# Nanobody design against a DUF4494 domain-containing protein

The target is a DUF4494 domain-containing protein, or possibly one domain of it.

Target sequence: MDEKFFVAKLTFSLPDENTGKMKKVREEKLVKGYSVTDVEAKVTEKYQNFTQDWRITAVSESKIDEVFQ

Starting nanobody, numbered sequentially along the chain: QVKLEESGGGLVQAGGSLRLSCAASERWLIHLNMAWFRQAPGAEREFVAVIDGVFGPIYYADSVKGRFTISRDNAKVTVYLQMNNLKREDTAVYFCAVVVNDLRYRRVSSAAYWGQGTQVTVSS

Computed backbone of the complex, before any changes:
């Protein structure tokens, strides 16, 4: 079975550079995996030591089939 | 308090090398995307390199590919930019940044935190 590309959307609660007040910041990561569940597990493992509040808000399959550098 | 502190800039002859350092004040910062941008006099700030702290991919601007290397030392909470075969067009203020949008990491607007910058000047 071949891996597919997924887009994982995350939200972080990070301090604003100037004011220090917490704000929500969105991130999108392109992740290869076999399923939504597989990608959720990969992302969760990678961020398991991240000390700021965060969560996965969505994972969806992408139509991207190749990434050029 | 979030702080990025660049060092290692200076004057160097064309063909020479410099190594820039960026110390992060908080360990969690290196789990995000750590990047270098630069700004030449009279120009817009432009992307140089990024290292993804979670998945590990590294990307370079085409103009520096093969000459510059971004790396990190997690124990020192520090990101480096090794600059080899420097050219006069590399003269700029170099800024360390934390970028939080992985898909748009080249954009200045995707940077959540900035350092103060370190001057690199490449002569003749």
């Amino acid at each position: 079975m071949d891996e597919k590309f997924f887009v994982a959307k995350l939200t972080f609660s990070l301090p604003d550079e100037n004011t220090g007040k917490m704000k929500k910041v969105r991130e999108e990561k392109l992740v290869k995996g076999y399923s939504v569940t597989d990608v959720e597990a990969k992302v969760t493992e990678k961020y398991q030591n991240f000390t700021q509040d965060w969560r996965i808000t969505a994972v969806s399959e992408s139509k991207i089939d190749e990434v050029f550098q | 308090q979030v702080k990025l502190e660049e060092s290692g800039g200076g004057l160097v002859q064309a063909g020479g090398s410099l190594r820039l350092s960026c110390a992060a004040s908080e360990r969690w910062l290196i789990h995000l995307n750590m990047a270098w941008f630069r700004q030449a006099p009279g120009a817009e700030r432009e992307f140089v390199a990024v290292i993804d702290g979670v998945f590990g991919p590294i990307y370079y601007a085409d103009s520096v590919k093969g000459r510059f290397t971004i790396s990190r030392d997690n124990a020192k909470v520090t990101v480096y930019l090794q600059m080899n075969n420097l050219k006069r067009e590399d003269t700029a203020v170099y800024f360390c940044a934390v970028v939080v949008n992985d898909l748009r990491y080249r954009r200045v607007s995707s940077a959540a935190y900035w350092g103060q910058g370190t001057q690199v000047t490449v002569s003749s």

All structures and binding outcomes here are computed predictions, and none has been measured in an assay.

## Step 1: D102F

The D102F variant's affinity is estimated to be higher than that of the starting design. In CDR3, D102 forms a salt bridge with target K29 but also sits near the like charge of target E27. F102 gives up the bridge and makes backbone hydrogen bonds with target E27 and E28, while its neighbors N101 and L103 gain hydrogen bonds to E28. Removing the repulsion probably lets the loop settle against this strand. The variant becomes the baseline.

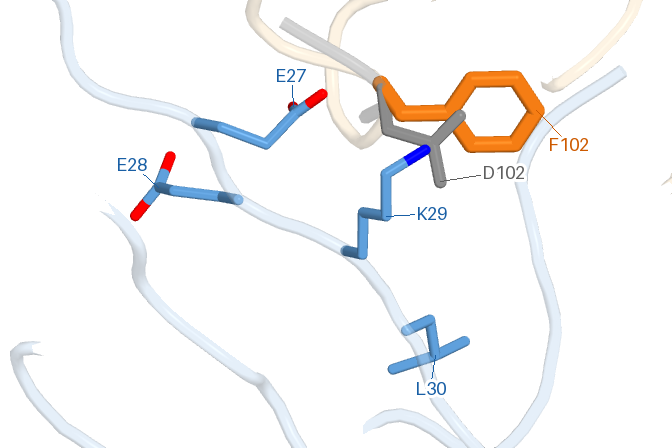
D102F beside target E27, E28, K29 and L30, with the old side chain in gray, the new one in orange and target residues in blue. Throughout, dashed lines are the polar contacts of just the one model drawn; only those that persist from model to model count as bonds in the text.

## Step 2: Y105R

The Y105R variant should bind less tightly than the baseline. Y105 in CDR3 only grazes target V67 and Q69, and the arginine finds no lasting partner. Binder L32 picks up target L14 and N101 bonds to target E27, but N101 and L103 lose their hydrogen bonds to target E28. That shift may matter more than the tyrosine's own contacts. Y105 stays.

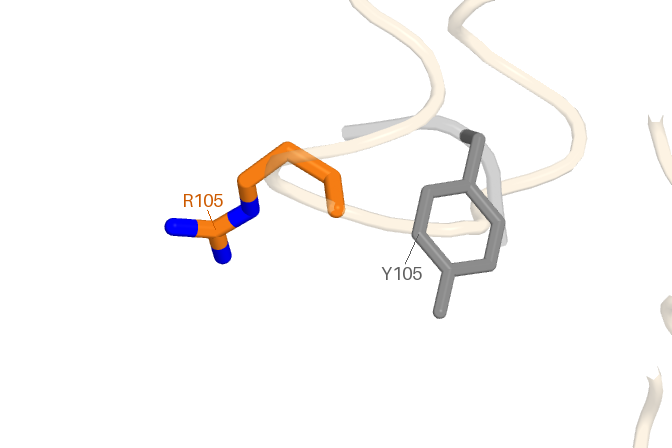
Y105R with the old binder laid onto the new pose, and no target residue near enough to draw.

## Step 3: L32P

For L32P, the predicted verdict on binding is much worse. L32 in CDR1 rests against target F12 and F50, and with proline the model cannot place the binder reliably. Proline shortens the hydrophobic reach and restricts the backbone, either of which could spoil the fit against these rings. We keep the leucine.

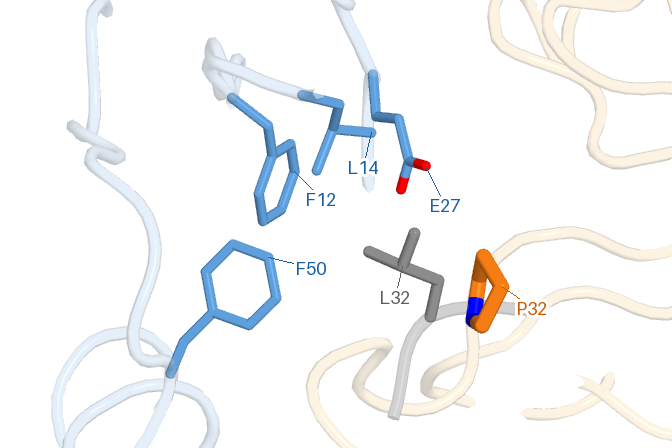
L32P with target F12, L14, E27 and F50.

## Step 4: H31L/Y59F/V100Y/Y105V

The affinity of H31L/Y59F/V100Y/Y105V is estimated to fall below the baseline's. Binder L31 still meets target F50, and Y100 still meets target V25. However, binder positions 59 and 105 let go of target V67 and Q69, and the hydrogen bonds from N101 and L103 to target E28 disappear again. We cannot assign the loss to one mutation, and none is kept.

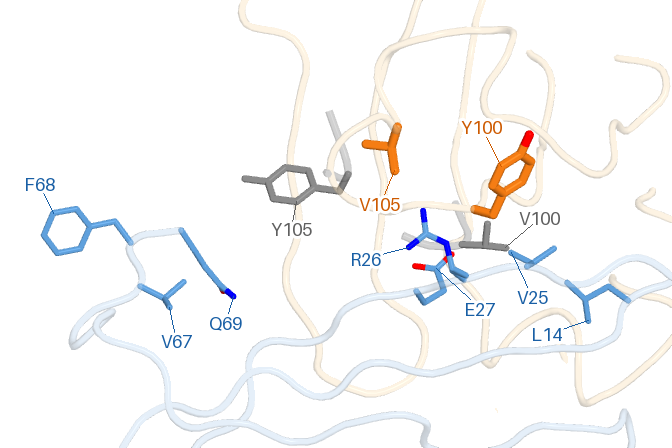
V100Y and Y105V with target residues including V25, E27, V67 and Q69.

## Step 5: H31F

H31F is expected to bind more tightly than the baseline. In CDR1, H31 contacts only target F50, whereas phenylalanine also reaches target Y47 and N49. Binder F102 gains packing against target K29, though L32 loses F50. A nonpolar ring plausibly covers this aromatic patch better in the present pose. H31F joins D102F in the baseline.

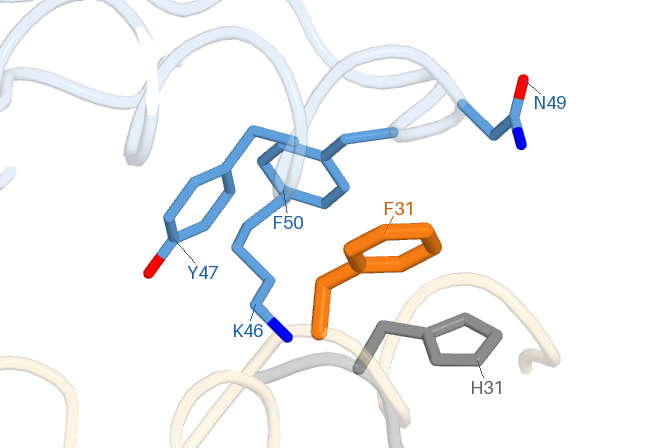
H31F with target K46, Y47, N49 and F50.

## Step 6: R107Q

With R107Q, predicted binding holds steady. R107 in CDR3 just brushes target Q69, and glutamine makes no persistent contact. The positive charge seems to contribute little from this peripheral position, and the baseline is unchanged.

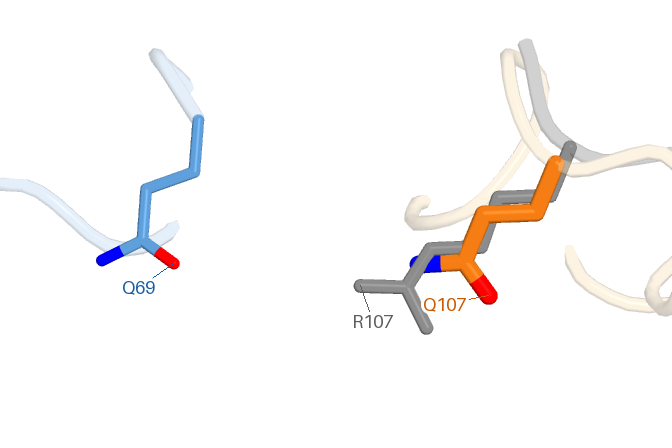
R107Q with target Q69.

## Step 7: V100T

The V100T variant's estimated affinity is close to the baseline's. V100 in CDR3 lies against target F12, V25 and E27. Threonine, similar in shape but more polar, retains only V25, and binder F102 comes away from target K29. Those lost contacts appear dispensable here, but with nothing gained, valine stays.

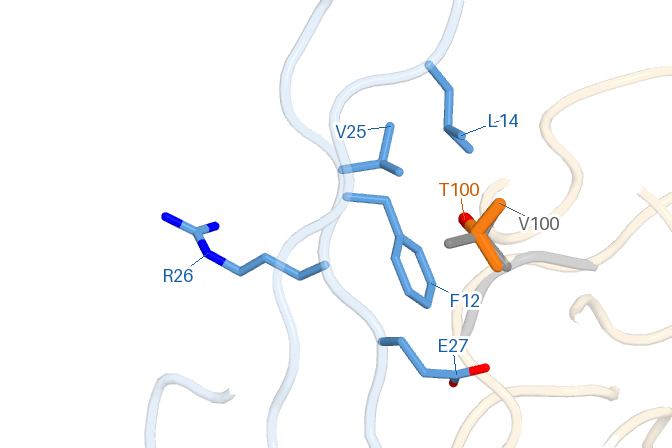
V100T with target F12, L14, V25, R26 and E27.

## Step 8: F31D/F55Y/L103M/Y105F

F31D/F55Y/L103M/Y105F should bind far less tightly than the baseline. Binder D31 keeps target F50 but loses Y47 and N49. In CDR2, Y55 hydrogen-bonds to the backbone of target V43 and touches K42, giving up K29 and K46. Binder M103 loses target V7, K29 and V67, and F105 leaves target F68.

Binder positions 101 to 103 also lose their hydrogen bonds to target E28. The disruption is too widespread to pin on one mutation, and the set is dropped.

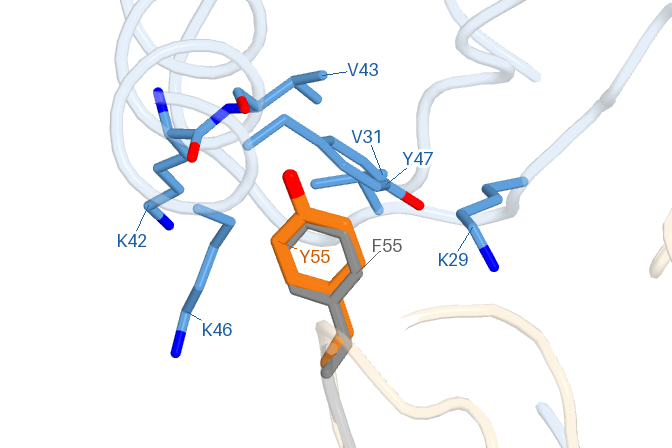
F55Y with target K29, V31, K42, V43, K46 and Y47.

## Step 9: N33Y/V54I/L103I/Y113F

The modelled verdict for N33Y/V54I/L103I/Y113F is much weaker binding. In the baseline, binder N33 hydrogen-bonds to target E27 and K29, V54 leans on target K46 and Y47, L103 lies along target E28 and K29, and Y113 bonds to the backbone of target P15. The mutations add bulk, move a branch point and remove a hydroxyl. No trustworthy complex emerges, so we cannot tell which matters. None is retained.

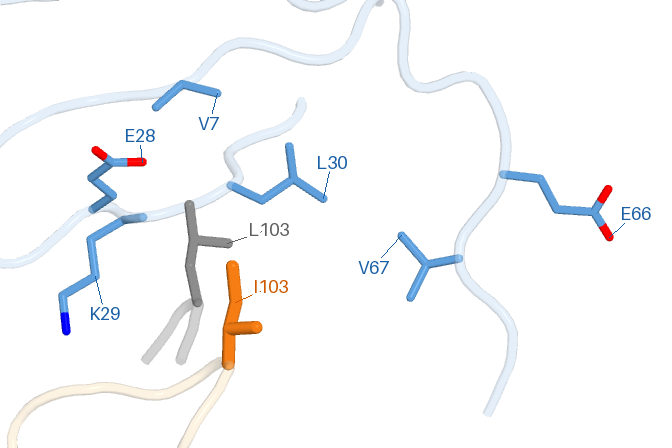
L103I with target V7, E28, K29, L30, E66 and V67.

## Step 10: I30L/V54I/V100T/N101S

The estimated affinity of I30L/V54I/V100T/N101S is far below the baseline's. Binder position 30 stays clear of the target, I54 preserves valine's contacts, and T100 behaves as it did alone, when it was neutral. Suspicion therefore falls on N101S, although it is not isolated. Serine loses the hydrogen bond to target E28, perhaps because it is too short, and binder F102 and L103 lose their backbone pairing with that residue. The baseline stands.

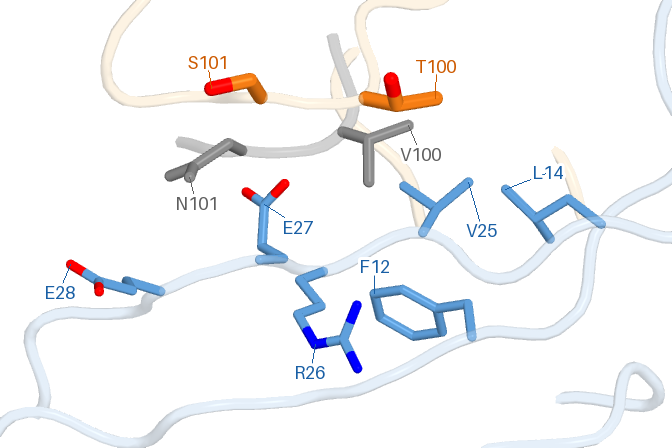
V100T and N101S with target residues including V25, R26, E27 and E28.

## Step 11: V54I/Y59W/V100I/Y113I

V54I/Y59W/V100I/Y113I is expected to bind much more weakly than the baseline. The mutations enlarge binder V54, V100 and Y59, the last of which lies against target V67 and F68. They also remove the Y113 ring from beside target P15 and E17. Crowding or lost packing could be responsible, but the predicted pose is too uncertain to say. We carry none forward.

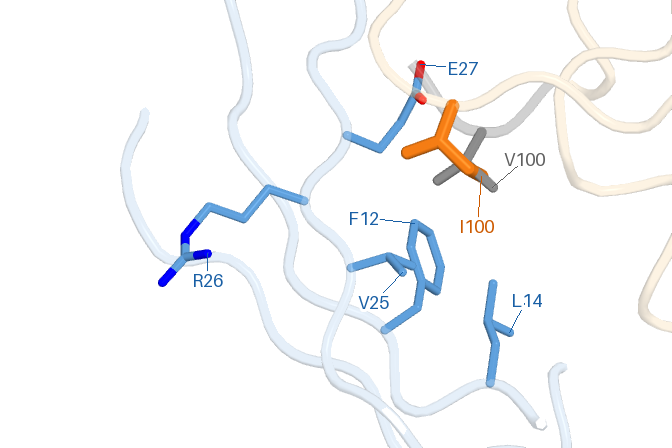
V100I with target F12, L14, V25, R26 and E27.

## Step 12: P57G/V99I/Y105R/V108P

For P57G/V99I/Y105R/V108P, the computed verdict is improved binding. Binder positions 57, 99 and 108 have no stable target contact before or after. R105 trades tyrosine's packing on target F68 for a hydrogen bond to the backbone of target Q69.

Y105R alone was unfavorable in step 2, so its effect may depend on its surroundings. Moving glycine and proline into and out of loops could reshape CDR2 and CDR3, but no single mutation can take the credit. The whole set enters the baseline.

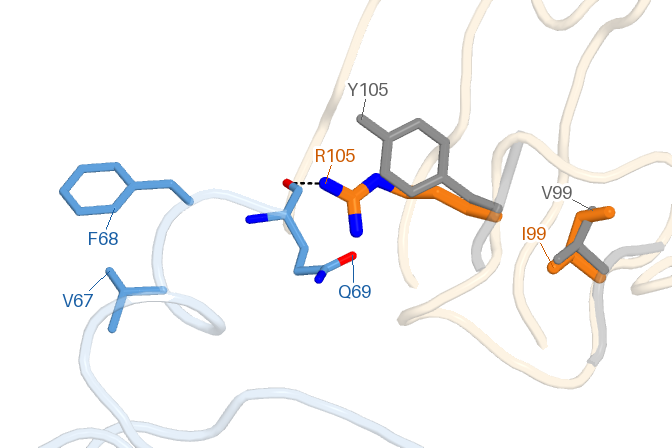
Y105R and V99I with target V67, F68 and Q69.

## Step 13: L103Y

L103Y has a lower estimated affinity than the baseline. Binder L103 nestles among target V7, E28, K29 and L30 and pairs with the E28 backbone. Tyrosine keeps only packing against E28, and binder N101 also loses its hydrogen bond there. The long, rigid ring probably fits this spot poorly, and leucine remains.

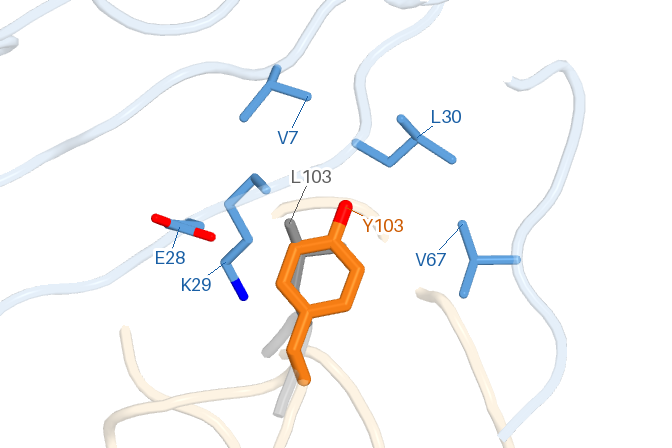
L103Y with target V7, E28, K29, L30 and V67.

## Step 14: F31H

The reversion F31H should bind about as well as the baseline. Histidine retains target F50 while giving up Y47 and N49. The advantage of phenylalanine in step 5 thus seems to depend on the rest of the binder, and the contacts do not explain why. F31 stays.

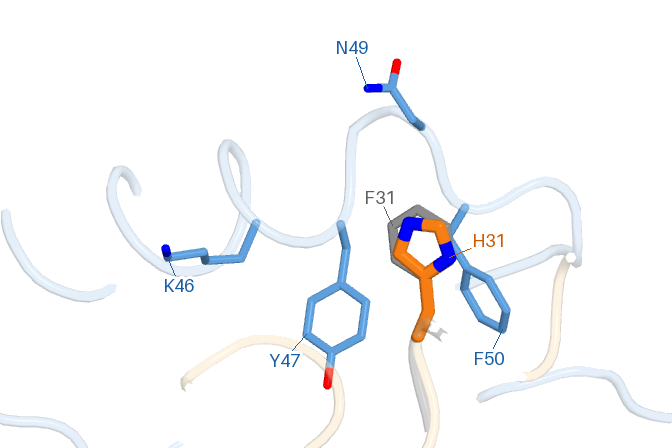
F31H with target K46, Y47, N49 and F50.

## Step 15: N101R

With N101R, predicted binding worsens sharply. Arginine might seem a natural partner for target E28, yet it loses asparagine's hold there and only skims target R26 and E27. Binder F102 loses its backbone pairing with E28, and L103 leaves target V7. A new hydrogen bond from binder W28 to target Q52 does not compensate. Precise geometry appears to outweigh complementary charge, so N101 stays.

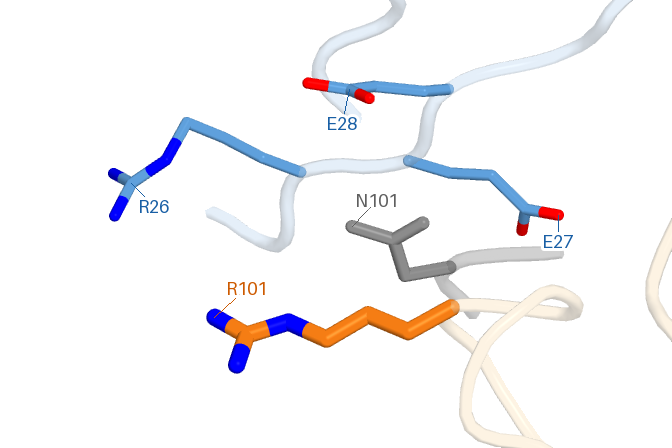
N101R with target R26, E27 and E28.

## Step 16: Y113R

The Y113R variant's affinity is estimated to be far lower than the baseline's. At the end of CDR3, arginine reproduces tyrosine's hydrogen bond to target P15 and its packing on target E17, so its own contacts do not explain the drop. However, framework W114 loses its backbone hydrogen bond to E17, and binder V100 leaves target F12 and E27. The ring may help hold the loop's base in place, and we keep it.

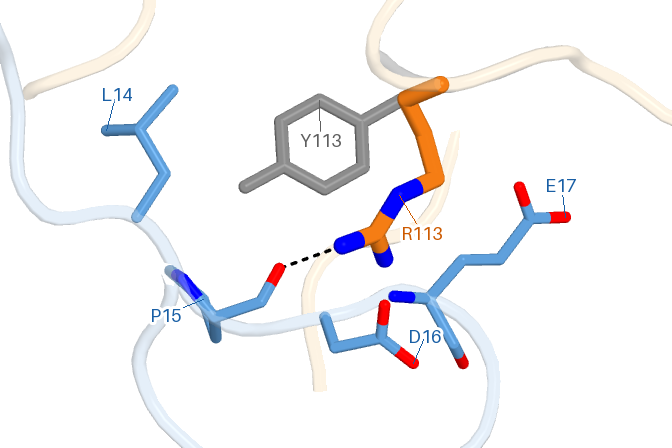
Y113R with target L14, P15, D16 and E17.

## Step 17: I30L/F31H/V54L/N101D

I30L/F31H/V54L/N101D should bind much less tightly than the baseline. Binder L30 makes no lasting contact, and H31, neutral when tried alone, lies against target Y47 and F50. Binder L54 reaches target K29 as F55 loses it. D101 disengages altogether, plausibly repelled by target E27 and E28. That makes N101D a likely contributor, though this combination cannot prove it. The set is discarded.

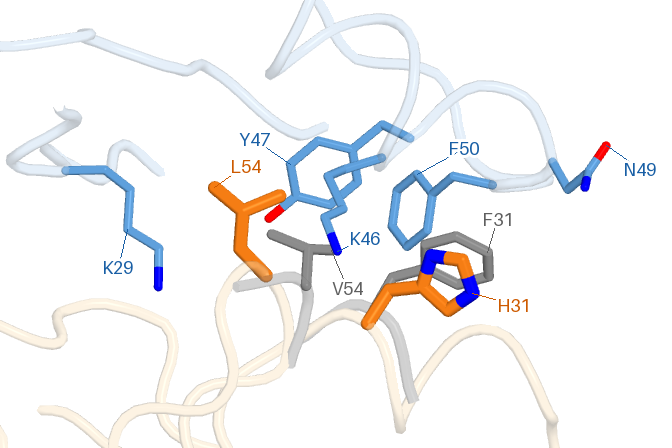
F31H and V54L with target K29, K46, Y47, N49 and F50.

## Step 18: N101F

The predicted verdict on N101F is a large loss of binding. Phenylalanine spreads over target R26, E27 and E28 but cannot supply asparagine's side-chain hydrogen bond. As with arginine, binder F102 loses its pairing with E28 and L103 loses target V7. Broader packing apparently cannot replace a well-placed amide, and N101 remains.

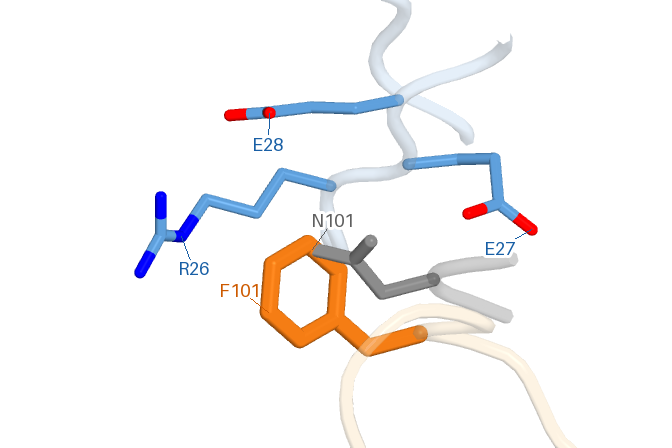
N101F with target R26, E27 and E28.

## Step 19: M34R

M34R raises the estimated affinity above the baseline's. Neither methionine nor arginine at this CDR1 position makes steady contact with the target. Nearby, binder L32 gains packing against target L14 and F50, while V100 loses target F12 and E27. The benefit is presumably indirect, perhaps a small repositioning of CDR1. M34R is kept.

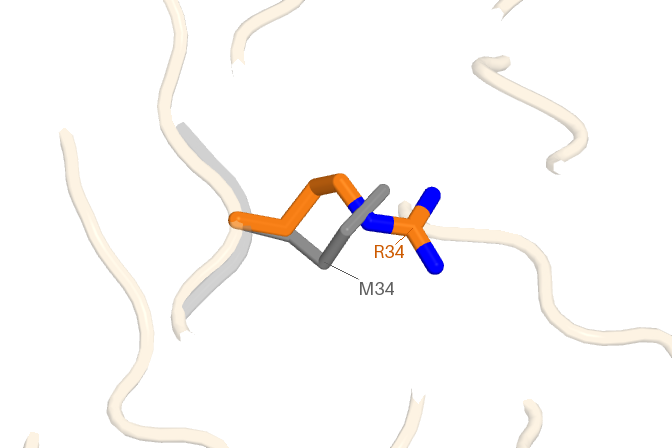
M34R, with no target residue near enough to draw.

## The final design

The best design carries H31F/M34R/P57G/V99I/D102F/Y105R/V108P. It is predicted to bind far better than the starting nanobody, and the model is confident of its interface.

Final sequence: QVKLEESGGGLVQAGGSLRLSCAASERWLIFLNRAWFRQAPGAEREFVAVIDGVFGGIYYADSVKGRFTISRDNAKVTVYLQMNNLKREDTAVYFCAVIVNFLRRRRPSSAAYWGQGTQVTVSS

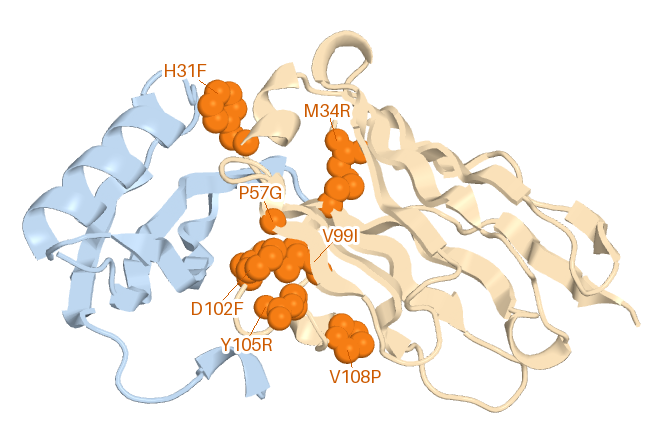
The final complex, with the target in pale blue, the binder in pale orange and side chains that differ from the start as orange spheres.

## What this target wants

Above all, the predictions favor a CDR3 paired with the target strand at E27 to K29. That calls for asparagine at binder position 101, phenylalanine over aspartate at 102, and leucine at 103 reaching target V7. In the final model, binder R104 adds a salt bridge to target E28, N33 bonds to target E27, and D52 pairs with target K29.

Hydrophobic packing flanks this strand. Binder W28, F31 and L32 cover the patch around target F12, L14 and F50, with histidine also acceptable at 31. Binder V54 and F55 cover target V31, K46 and Y47, while Y113 and W114 hold target P15 and E17. Binder position 100 tolerates threonine and 107 tolerates glutamine, and mutations outside the contact surface can help.

The predictions argue against proline at binder position 32, tyrosine at 103, arginine at 113 and every replacement tried at 101. The recurring warning sign is a loss of hydrogen bonds between CDR3 and target E28.